A protein surface crowded with arginine and lysine poses a particular chemical problem. Its charges are comfortable in water, so a binder that covers them must supply polar partners in return, while also fitting the nonpolar side chains scattered between them. The site considered here was such a surface, on RNA polymerase II elongation factor Ell from Strongyloidea, possibly a single domain of the protein.

Target sequence: MNVDVGADNSRSALYSTLVKFKSDAKIVDEKACRITWVGIGEQASETATRTFDKEAIKEVIESSGDDELIREFNSGKITLCRYPKNKPSAGNHKPRIIKITLGNQCLRDRLLEHMRAGRLSLTRDFVHSYARTDYTREELEYDRSLRKKAEKMNQEEGKLAYVVRDLCIHKLKNPRDLPSKDRGSSPSLTLRDPQTRPAPTDFAATSPAATR

Starting binder sequence: DRRRLVDFLRFYAEDLDPEEYQEMQRKIQWFEAQIQAGDLDDEEALDLFYDLMDYIMGYNELEALEEEEEDQ

The two are predicted to dock like this:
Amino acid sequence: MNVDVGADNSRSALYSTLVKFKSDAKIVDEKACRITWVGIGEQASETATRTFDKEAIKEVIESSGDDELIREFNSGKITLCRYPKNKPSAGNHKPRIIKITLGNQCLRDRLLEHMRAGRLSLTRDFVHSYARTDYTREELEYDRSLRKKAEKMNQEEGKLAYVVRDLCIHKLKNPRDLPSKDRGSSPSLTLRDPQTRPAPTDFAATSPAATR
Amino acid sequence: DRRRLVDFLRFYAEDLDPEEYQEMQRKIQWFEAQIQAGDLDDEEALDLFYDLMDYIMGYNELEALEEEEEDQ
Repeated sequence: MNVDVGADNSRSALYSTLVKFKSDAKIVDEKACRITWVGIGEQASETATRTFDKEAIKEVIESSGDDELIREFNSGKITLCRYPKNKPSAGNHKPRIIKITLGNQCLRDRLLEHMRAGRLSLTRDFVHSYARTDYTREELEYDRSLRKKAEKMNQEEGKLAYVVRDLCIHKLKNPRDLPSKDRGSSPSLTLRDPQTRPAPTDFAATSPAATR
Repeated sequence: DRRRLVDFLRFYAEDLDPEEYQEMQRKIQWFEAQIQAGDLDDEEALDLFYDLMDYIMGYNELEALEEEEEDQ
């Protein structure tokens, strides 16, 4: 039982808890206004990349038809940056992610909904880019727990009926057969032959990376 | 068009640890088969894509955060 030892100690502990809660809430509030955008190629220089990124998000925002988003962009209230800020020097070739910061969560949600609707998928290089809300560590851990729960729900149902999106379990319109190792076309192992995996006649040992 | 979704998943799954990579490859192959079956509408295809992509990015982001905390 958490019992105060004295009035001064209780007030100090309560104050420390309130300060911690306020600090955590500020971090959540900041990320609540941000989008993680993945799959947008970088250019030859940091300056060219910043210019390219701004033009890319401009096209996304203008295609939304959302006058408030357009005004917020034109007034400089929507910002972008790549993470990490310093591009890794070694041969890591994947483009850095972009963080898009909007003025409030409502604007963030509307832009994200537009980006996900696939309206731009027909016209530009970001057609199949990935966009998600910017999660805190606690939200990432919660997402992981929801996926374990959805997996159990699917196992009990015998079908893939539930997926996780936006920190919620979402029911599919048309449940699907579960992904199964039994149905893998390659018997690498699931069930085909625990004793000899790659070898057999199928792949002939001519496969050089015969790891199996 | 939808093949790009599969390619995108495979590209970002490359960063997973080997055990996770093998499991995700199996799921991506399953997703590709669902697309090839031709009975998905666009909303259904995106639901499945985001489920897989959220898993991939969530795993990689958690790993990055754990590495930062161990930087002490």

All structures and binding effects below are computed estimates that only experiments could confirm.

The binder had 72 residues and three helices. Helix 1 lay against the target's Val38, Lys94 and His128, helix 2 reached the loop around target Pro179, and the long helix 3 ran past target Tyr130 and a series of arginines. Every change was made in the binder, and each variant was compared with the baseline, the best design up to that point.

The first variant changed Glu14 to Lys in helix 1, where the glutamate had formed a salt bridge with target Lys94. The modelled interface was about as good as before. The lysine found no steady partner, and binder Phe11 lost a backbone hydrogen bond to Lys94. That even a charge reversal was tolerated suggested that this bridge contributed little.

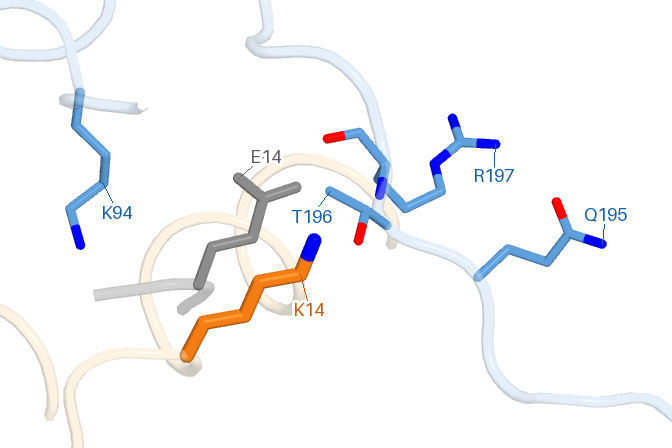
Glu14 to Lys near target Lys94 and Arg197, with the old side chain in gray, the new one in orange and target residues in blue. These views use one predicted model apiece and draw its polar contacts as dashes; only those that persist from model to model count as bonds in the text.

Two changes came together in helix 3, Leu62 to Phe and Glu69 to Tyr. The leucine had rested on target Leu140, and the glutamate had paired with target Arg137. The modelled interface deteriorated. The binder shifted, with Phe62 lying against the target's Arg137, Glu141 and Arg144 instead of Leu140, and Tyr69 only grazing Arg137. The larger ring may have fitted poorly at 62, although the two effects could not be separated.

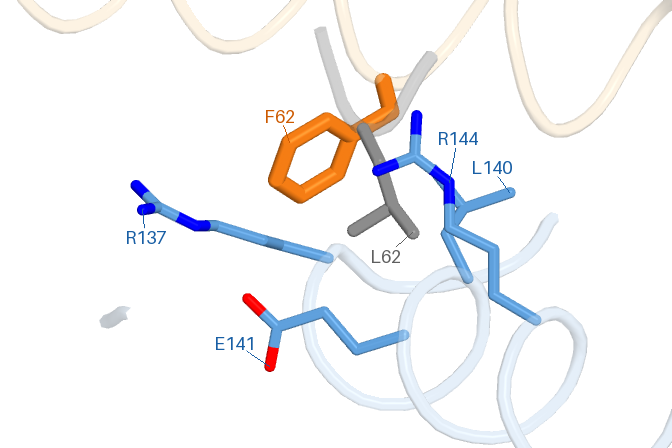
Leu62 to Phe among target Arg137, Leu140, Glu141 and Arg144.

Asp39 to Glu lengthened an acid in the loop before helix 3 that had bridged to target Arg176. By the score, the variant was level with the baseline. Glutamate kept the bridge and added a backbone hydrogen bond to that arginine, so either length appeared to serve.

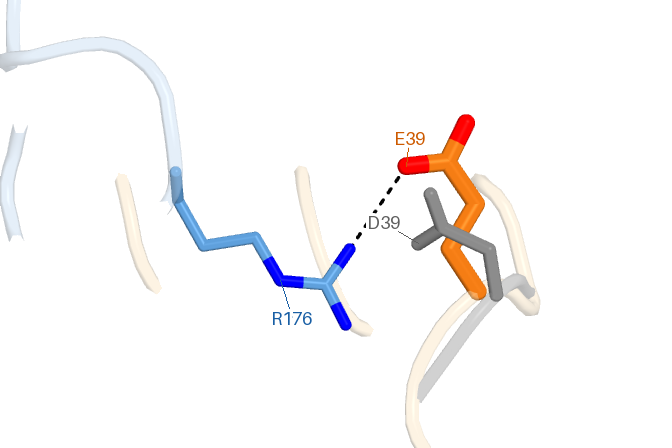
Asp39 to Glu beside target Arg176.

Asp15 to Ser was combined with Glu23 to Gln. Asp15, in helix 1, had lain against target Lys94 and paired with its charge, while Glu23, in helix 2, had no steady contact. The modelled interaction held about even. Serine scarcely reached Lys94 and glutamine remained unengaged, so this bridge to Lys94 also looked dispensable.

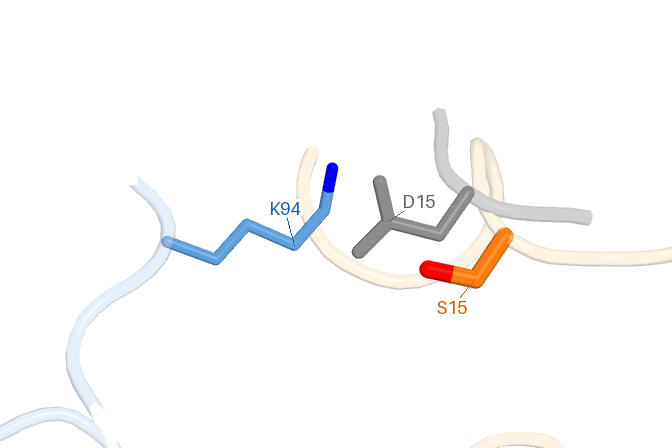
Asp15 to Ser beside target Lys94.

Glu69 to Ile replaced the acid that bridged to target Arg137 from the end of helix 3. There was no appreciable change in the modelled interface. The binder shifted, and isoleucine only brushed the arginine. Salt bridges near a helix end are often exposed to water and worth little, which might explain this.

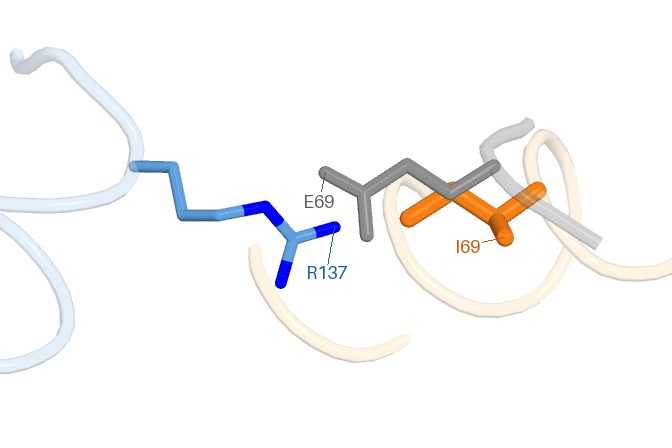
Glu69 to Ile beside target Arg137.

Gly58 to Thr and Glu66 to Asp were made together in helix 3. The glycine had hardly touched the target's Arg132 and Leu140, and the glutamate had hardly touched its Arg137. The modelled interface improved, and this variant became the baseline. Thr58 sat against target Tyr135, Leu140 and Asp143 and hydrogen bonded to Asp143, while Asp66 formed a salt bridge with Arg137. Threonine offers both a methyl and a hydroxyl, so it plausibly filled a gap of mixed polarity, but neither change was tested alone.

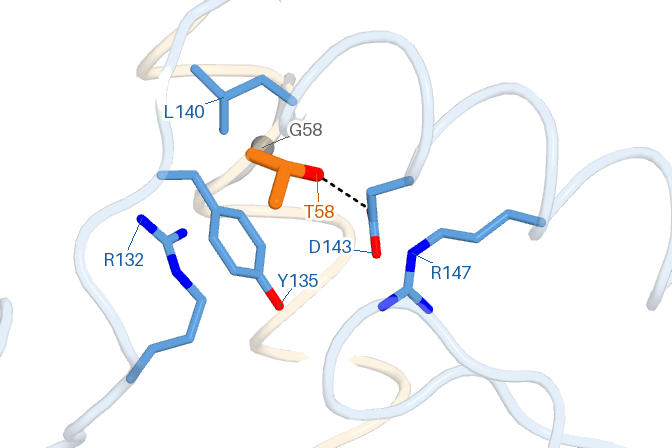
Gly58 to Thr among target Arg132, Tyr135, Leu140, Asp143 and Arg147.

The next variant carried Arg4 to Asn and Asp54 to Met. Arg4, in helix 1, had lain on target His128, near the like charge of target Arg124. Asp54, midway along helix 3, had hydrogen bonded to target Tyr130 and bridged to target Arg147. The modelled interaction became far weaker. Asn4 made only a glancing contact with His128, and Met54 lay against Tyr130, Arg132 and Arg147 without the polar bonds. Helix 2 also lost hydrogen bonds to the target. Covering arginines while removing their counter-charge was a likely cost, though the change at 4 may have contributed.

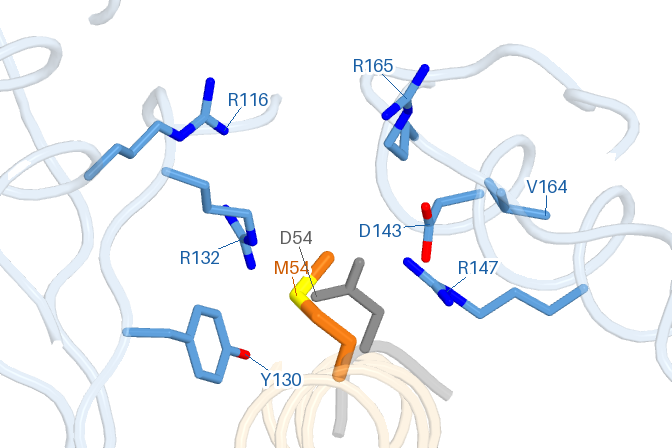
Asp54 to Met among target residues including Tyr130, Arg132, Arg147 and Arg165.

Gln29 to Met altered a helix 2 residue that had just skimmed target Arg192. The variant was neither superior nor inferior by the score. Methionine made no lasting contact, as might be expected outside the main interface.

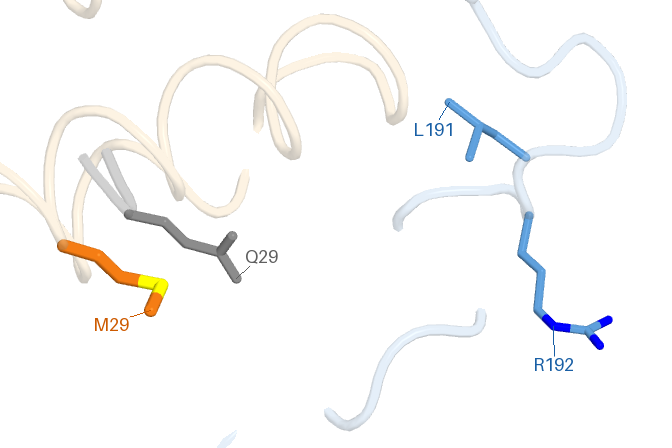
Gln29 to Met near target Leu191 and Arg192.

Leu62 to Asn exchanged a side chain that, in this baseline, nestled against the target's Leu140, Glu141 and Arg144. The modelled interaction got weaker. Asparagine barely reached Leu140 and Arg137. Taken with the phenylalanine variant, this suggested that position 62 needed a nonpolar side chain of about leucine's size and shape.

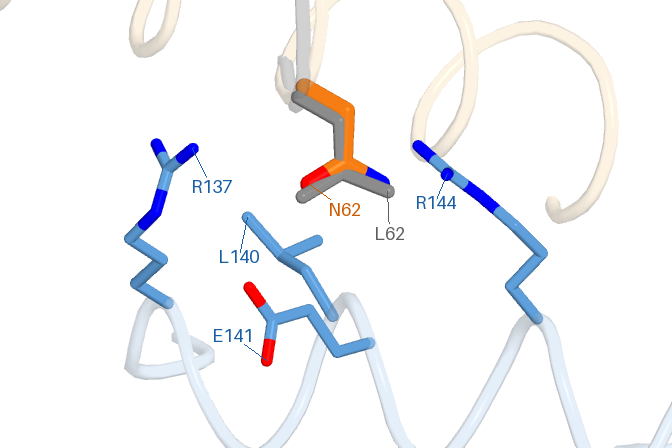
Leu62 to Asn among target Arg137, Leu140, Glu141 and Arg144.

Phe11 to Tyr was paired with Asp66 to Gln. The phenylalanine had rested on target Lys94 and Pro95, and the aspartate had bridged to target Arg137. The modelled interface stayed much the same. Tyrosine preserved the ring contacts and made a backbone hydrogen bond to Lys94, while glutamine gave up the bridge. This hinted that Thr58 had mattered more than Asp66 in the earlier gain, unless Tyr11 was masking a loss.

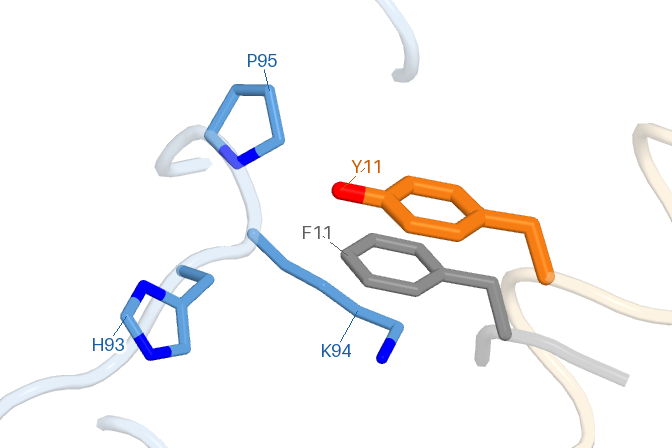
Phe11 to Tyr beside target His93, Lys94 and Pro95.

Glu69 to Met again replaced an acid paired with target Arg137. The score did not distinguish it from the baseline. Methionine hardly met the arginine, and helix 1 picked up contacts with target Pro200 and Phe203 to no evident benefit. As with isoleucine, the charge at 69 seemed optional.

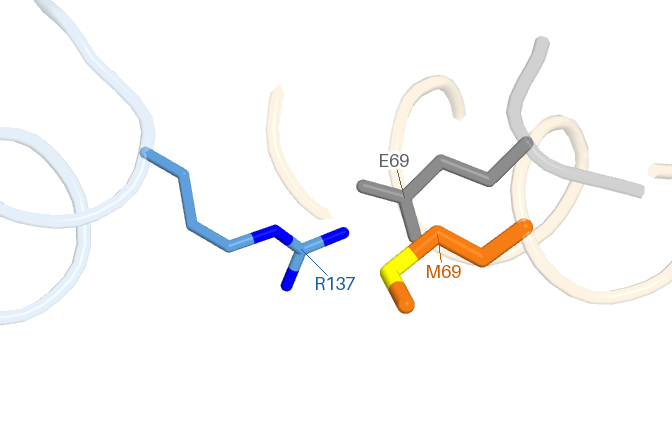
Glu69 to Met beside target Arg137.

Arg4 to Phe and Asp51 to Tyr introduced two aromatic rings. Arg4 had lain on target His128, while Asp51, in helix 3, had bridged to target Arg147, touched Val163 and hydrogen bonded to the backbone of Val164. The strength of the modelled interaction was little changed. Phe4 settled on target Val127, and Tyr51 lay on target Leu160 and Val163, keeping a backbone hydrogen bond to Arg147. New nonpolar contact may have offset the lost polar bonds. Arginine itself appeared unnecessary at 4, which pointed toward Asp54 to Met as the source of the earlier large loss, without proving it.

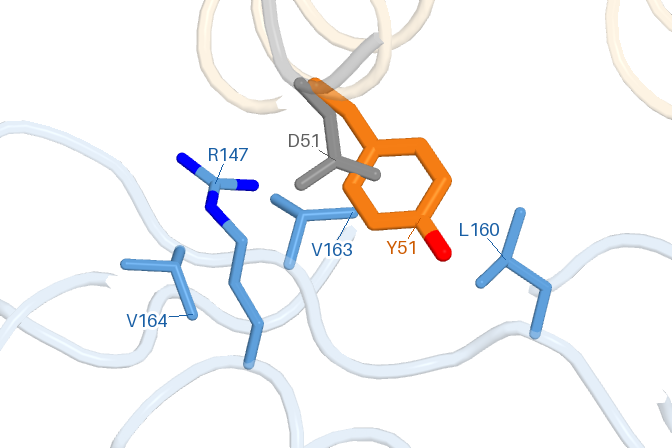
Asp51 to Tyr among target Arg147, Leu160, Val163 and Val164.

Trp30 to Leu shrank a helix 2 residue that had spanned the target's Leu160, Arg176 and Pro179 and hydrogen bonded to the backbone of Asp177. The modelled interface neither improved nor deteriorated. Leucine retained only Pro179, the binder shifted, and binder Lys27 gained a salt bridge with target Glu151. The contacts did not clearly explain why losing so much cost so little.

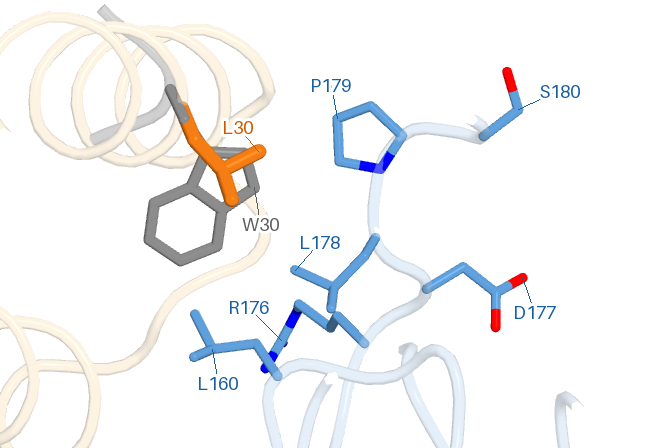
Trp30 to Leu beside target Leu160 and the loop from Arg176 to Ser180.

Asp42 to Glu extended an acid at the start of helix 3 that had touched target Leu120. The result was comparable by the score. Glutamate had no steady partner, and the lost contact between an acid and a leucine had probably been worth little.

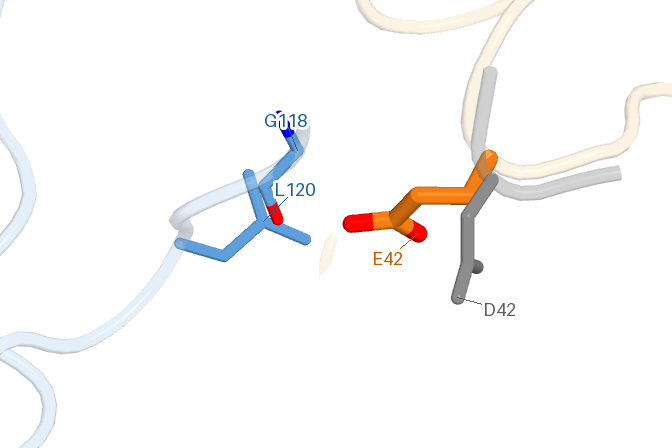
Asp42 to Glu near target Gly118 and Leu120.

Leu40 to Val and Asp41 to Asn changed neighbouring loop residues, which had respectively lain on target Arg176 and bridged to target Lys173. The modelled interaction remained about as strong. Valine only grazed the arginine and asparagine lost its partner, suggesting that these loop contacts were peripheral.

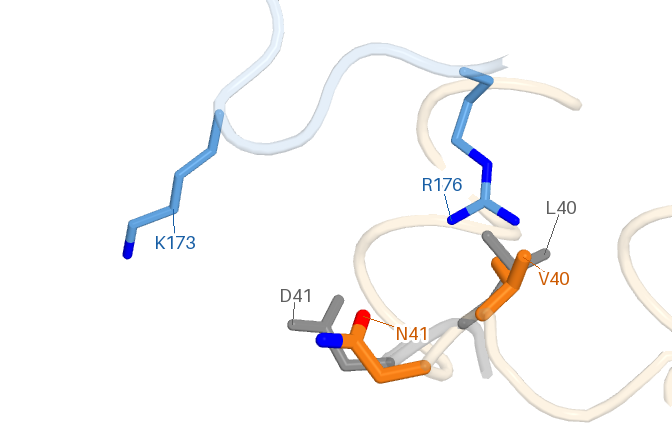
Leu40 to Val and Asp41 to Asn near target Lys173 and Arg176.

Phe11 to His came with Asp39 to Ser, replacing the ring on target Lys94 and Pro95 and an acid paired with target Arg176. The modelled interface was essentially no better or worse. Histidine kept contact with Lys94 but not Pro95. Serine hydrogen bonded to Arg176, and binder Glu44 formed a salt bridge with that arginine, perhaps covering for the missing charge.

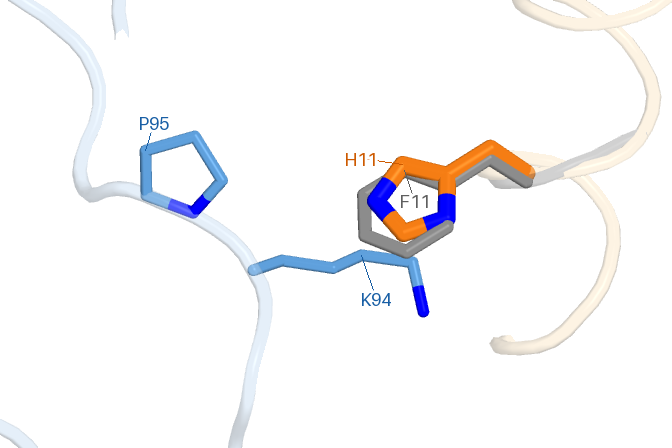
Phe11 to His beside target Lys94 and Pro95.

Asp39 to Glu was then made on the baseline containing Thr58 and Asp66, where the aspartate still paired with target Arg176. Once more the score showed no real difference. Glutamate maintained the bridge, consistent with a loop position that accepted several polar side chains.

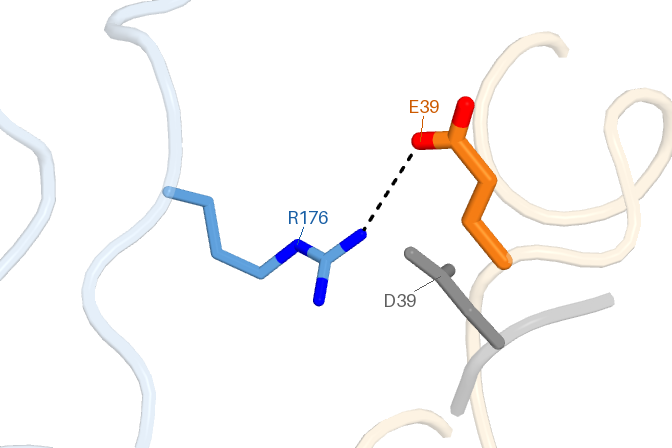
Asp39 to Glu with target Arg176.

Tyr59 to Glu replaced a helix 3 ring that had leaned on target Arg144. The modelled interaction got stronger, and the change was carried forward. Glu59 formed a salt bridge with Arg144, while binder Thr58 hydrogen bonded to target Arg132 and lost its contact with Tyr135. Those Thr58 adjustments had also appeared in variants that brought no gain, so the new charge pair was the likelier cause.

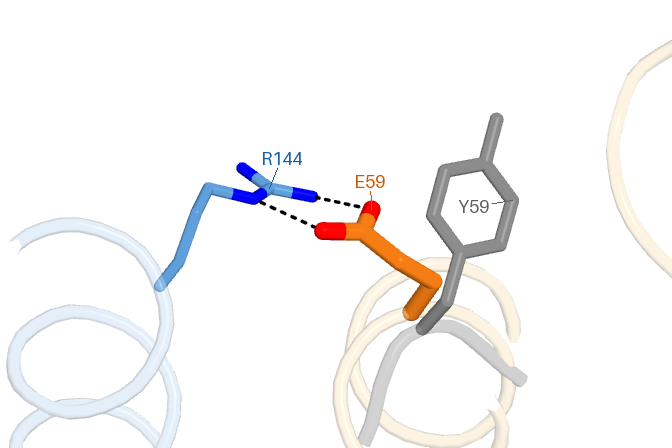
Tyr59 to Glu beside target Arg144.

The best design therefore carried Gly58 to Thr, Tyr59 to Glu and Glu66 to Asp. It was superior to the starting binder by the score, and its interface was predicted with confidence.

Final binder sequence: DRRRLVDFLRFYAEDLDPEEYQEMQRKIQWFEAQIQAGDLDDEEALDLFYDLMDYIMTENELEALDEEEEDQ

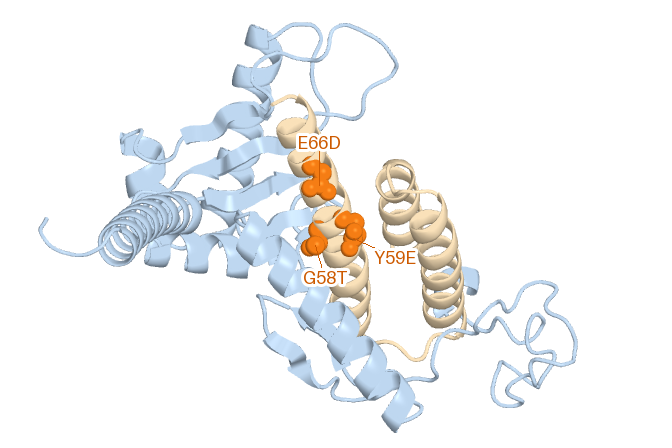
The final complex, with the target in pale blue, the binder in pale orange and side chains that differ from the start as orange spheres.

For this target, the predictions favored a closely matched middle stretch of binder helix 3. That meant an acid at 54 for target Tyr130 and Arg147, a small hydroxyl-bearing residue at 58 for Leu140 and Asp143, an acid at 59 for Arg144, and leucine at 62 against Leu140. The evidence was direct for 59 and 62, but rested on paired changes for 54 and 58. Binder Phe8, Tyr12, Tyr50 and Met57 covered the target surface around Val38 and Tyr130, and Asp47 paired with Arg165, although none was varied.

The predictions argued against a small polar residue at 62, and more tentatively against a bulky ring there or a nonpolar residue at 54. They were largely indifferent to the charges tested at binder positions 14, 15, 39, 41, 66 and 69. On this basic surface, they favored acids facing the central arginines, with well-fitted packing alongside.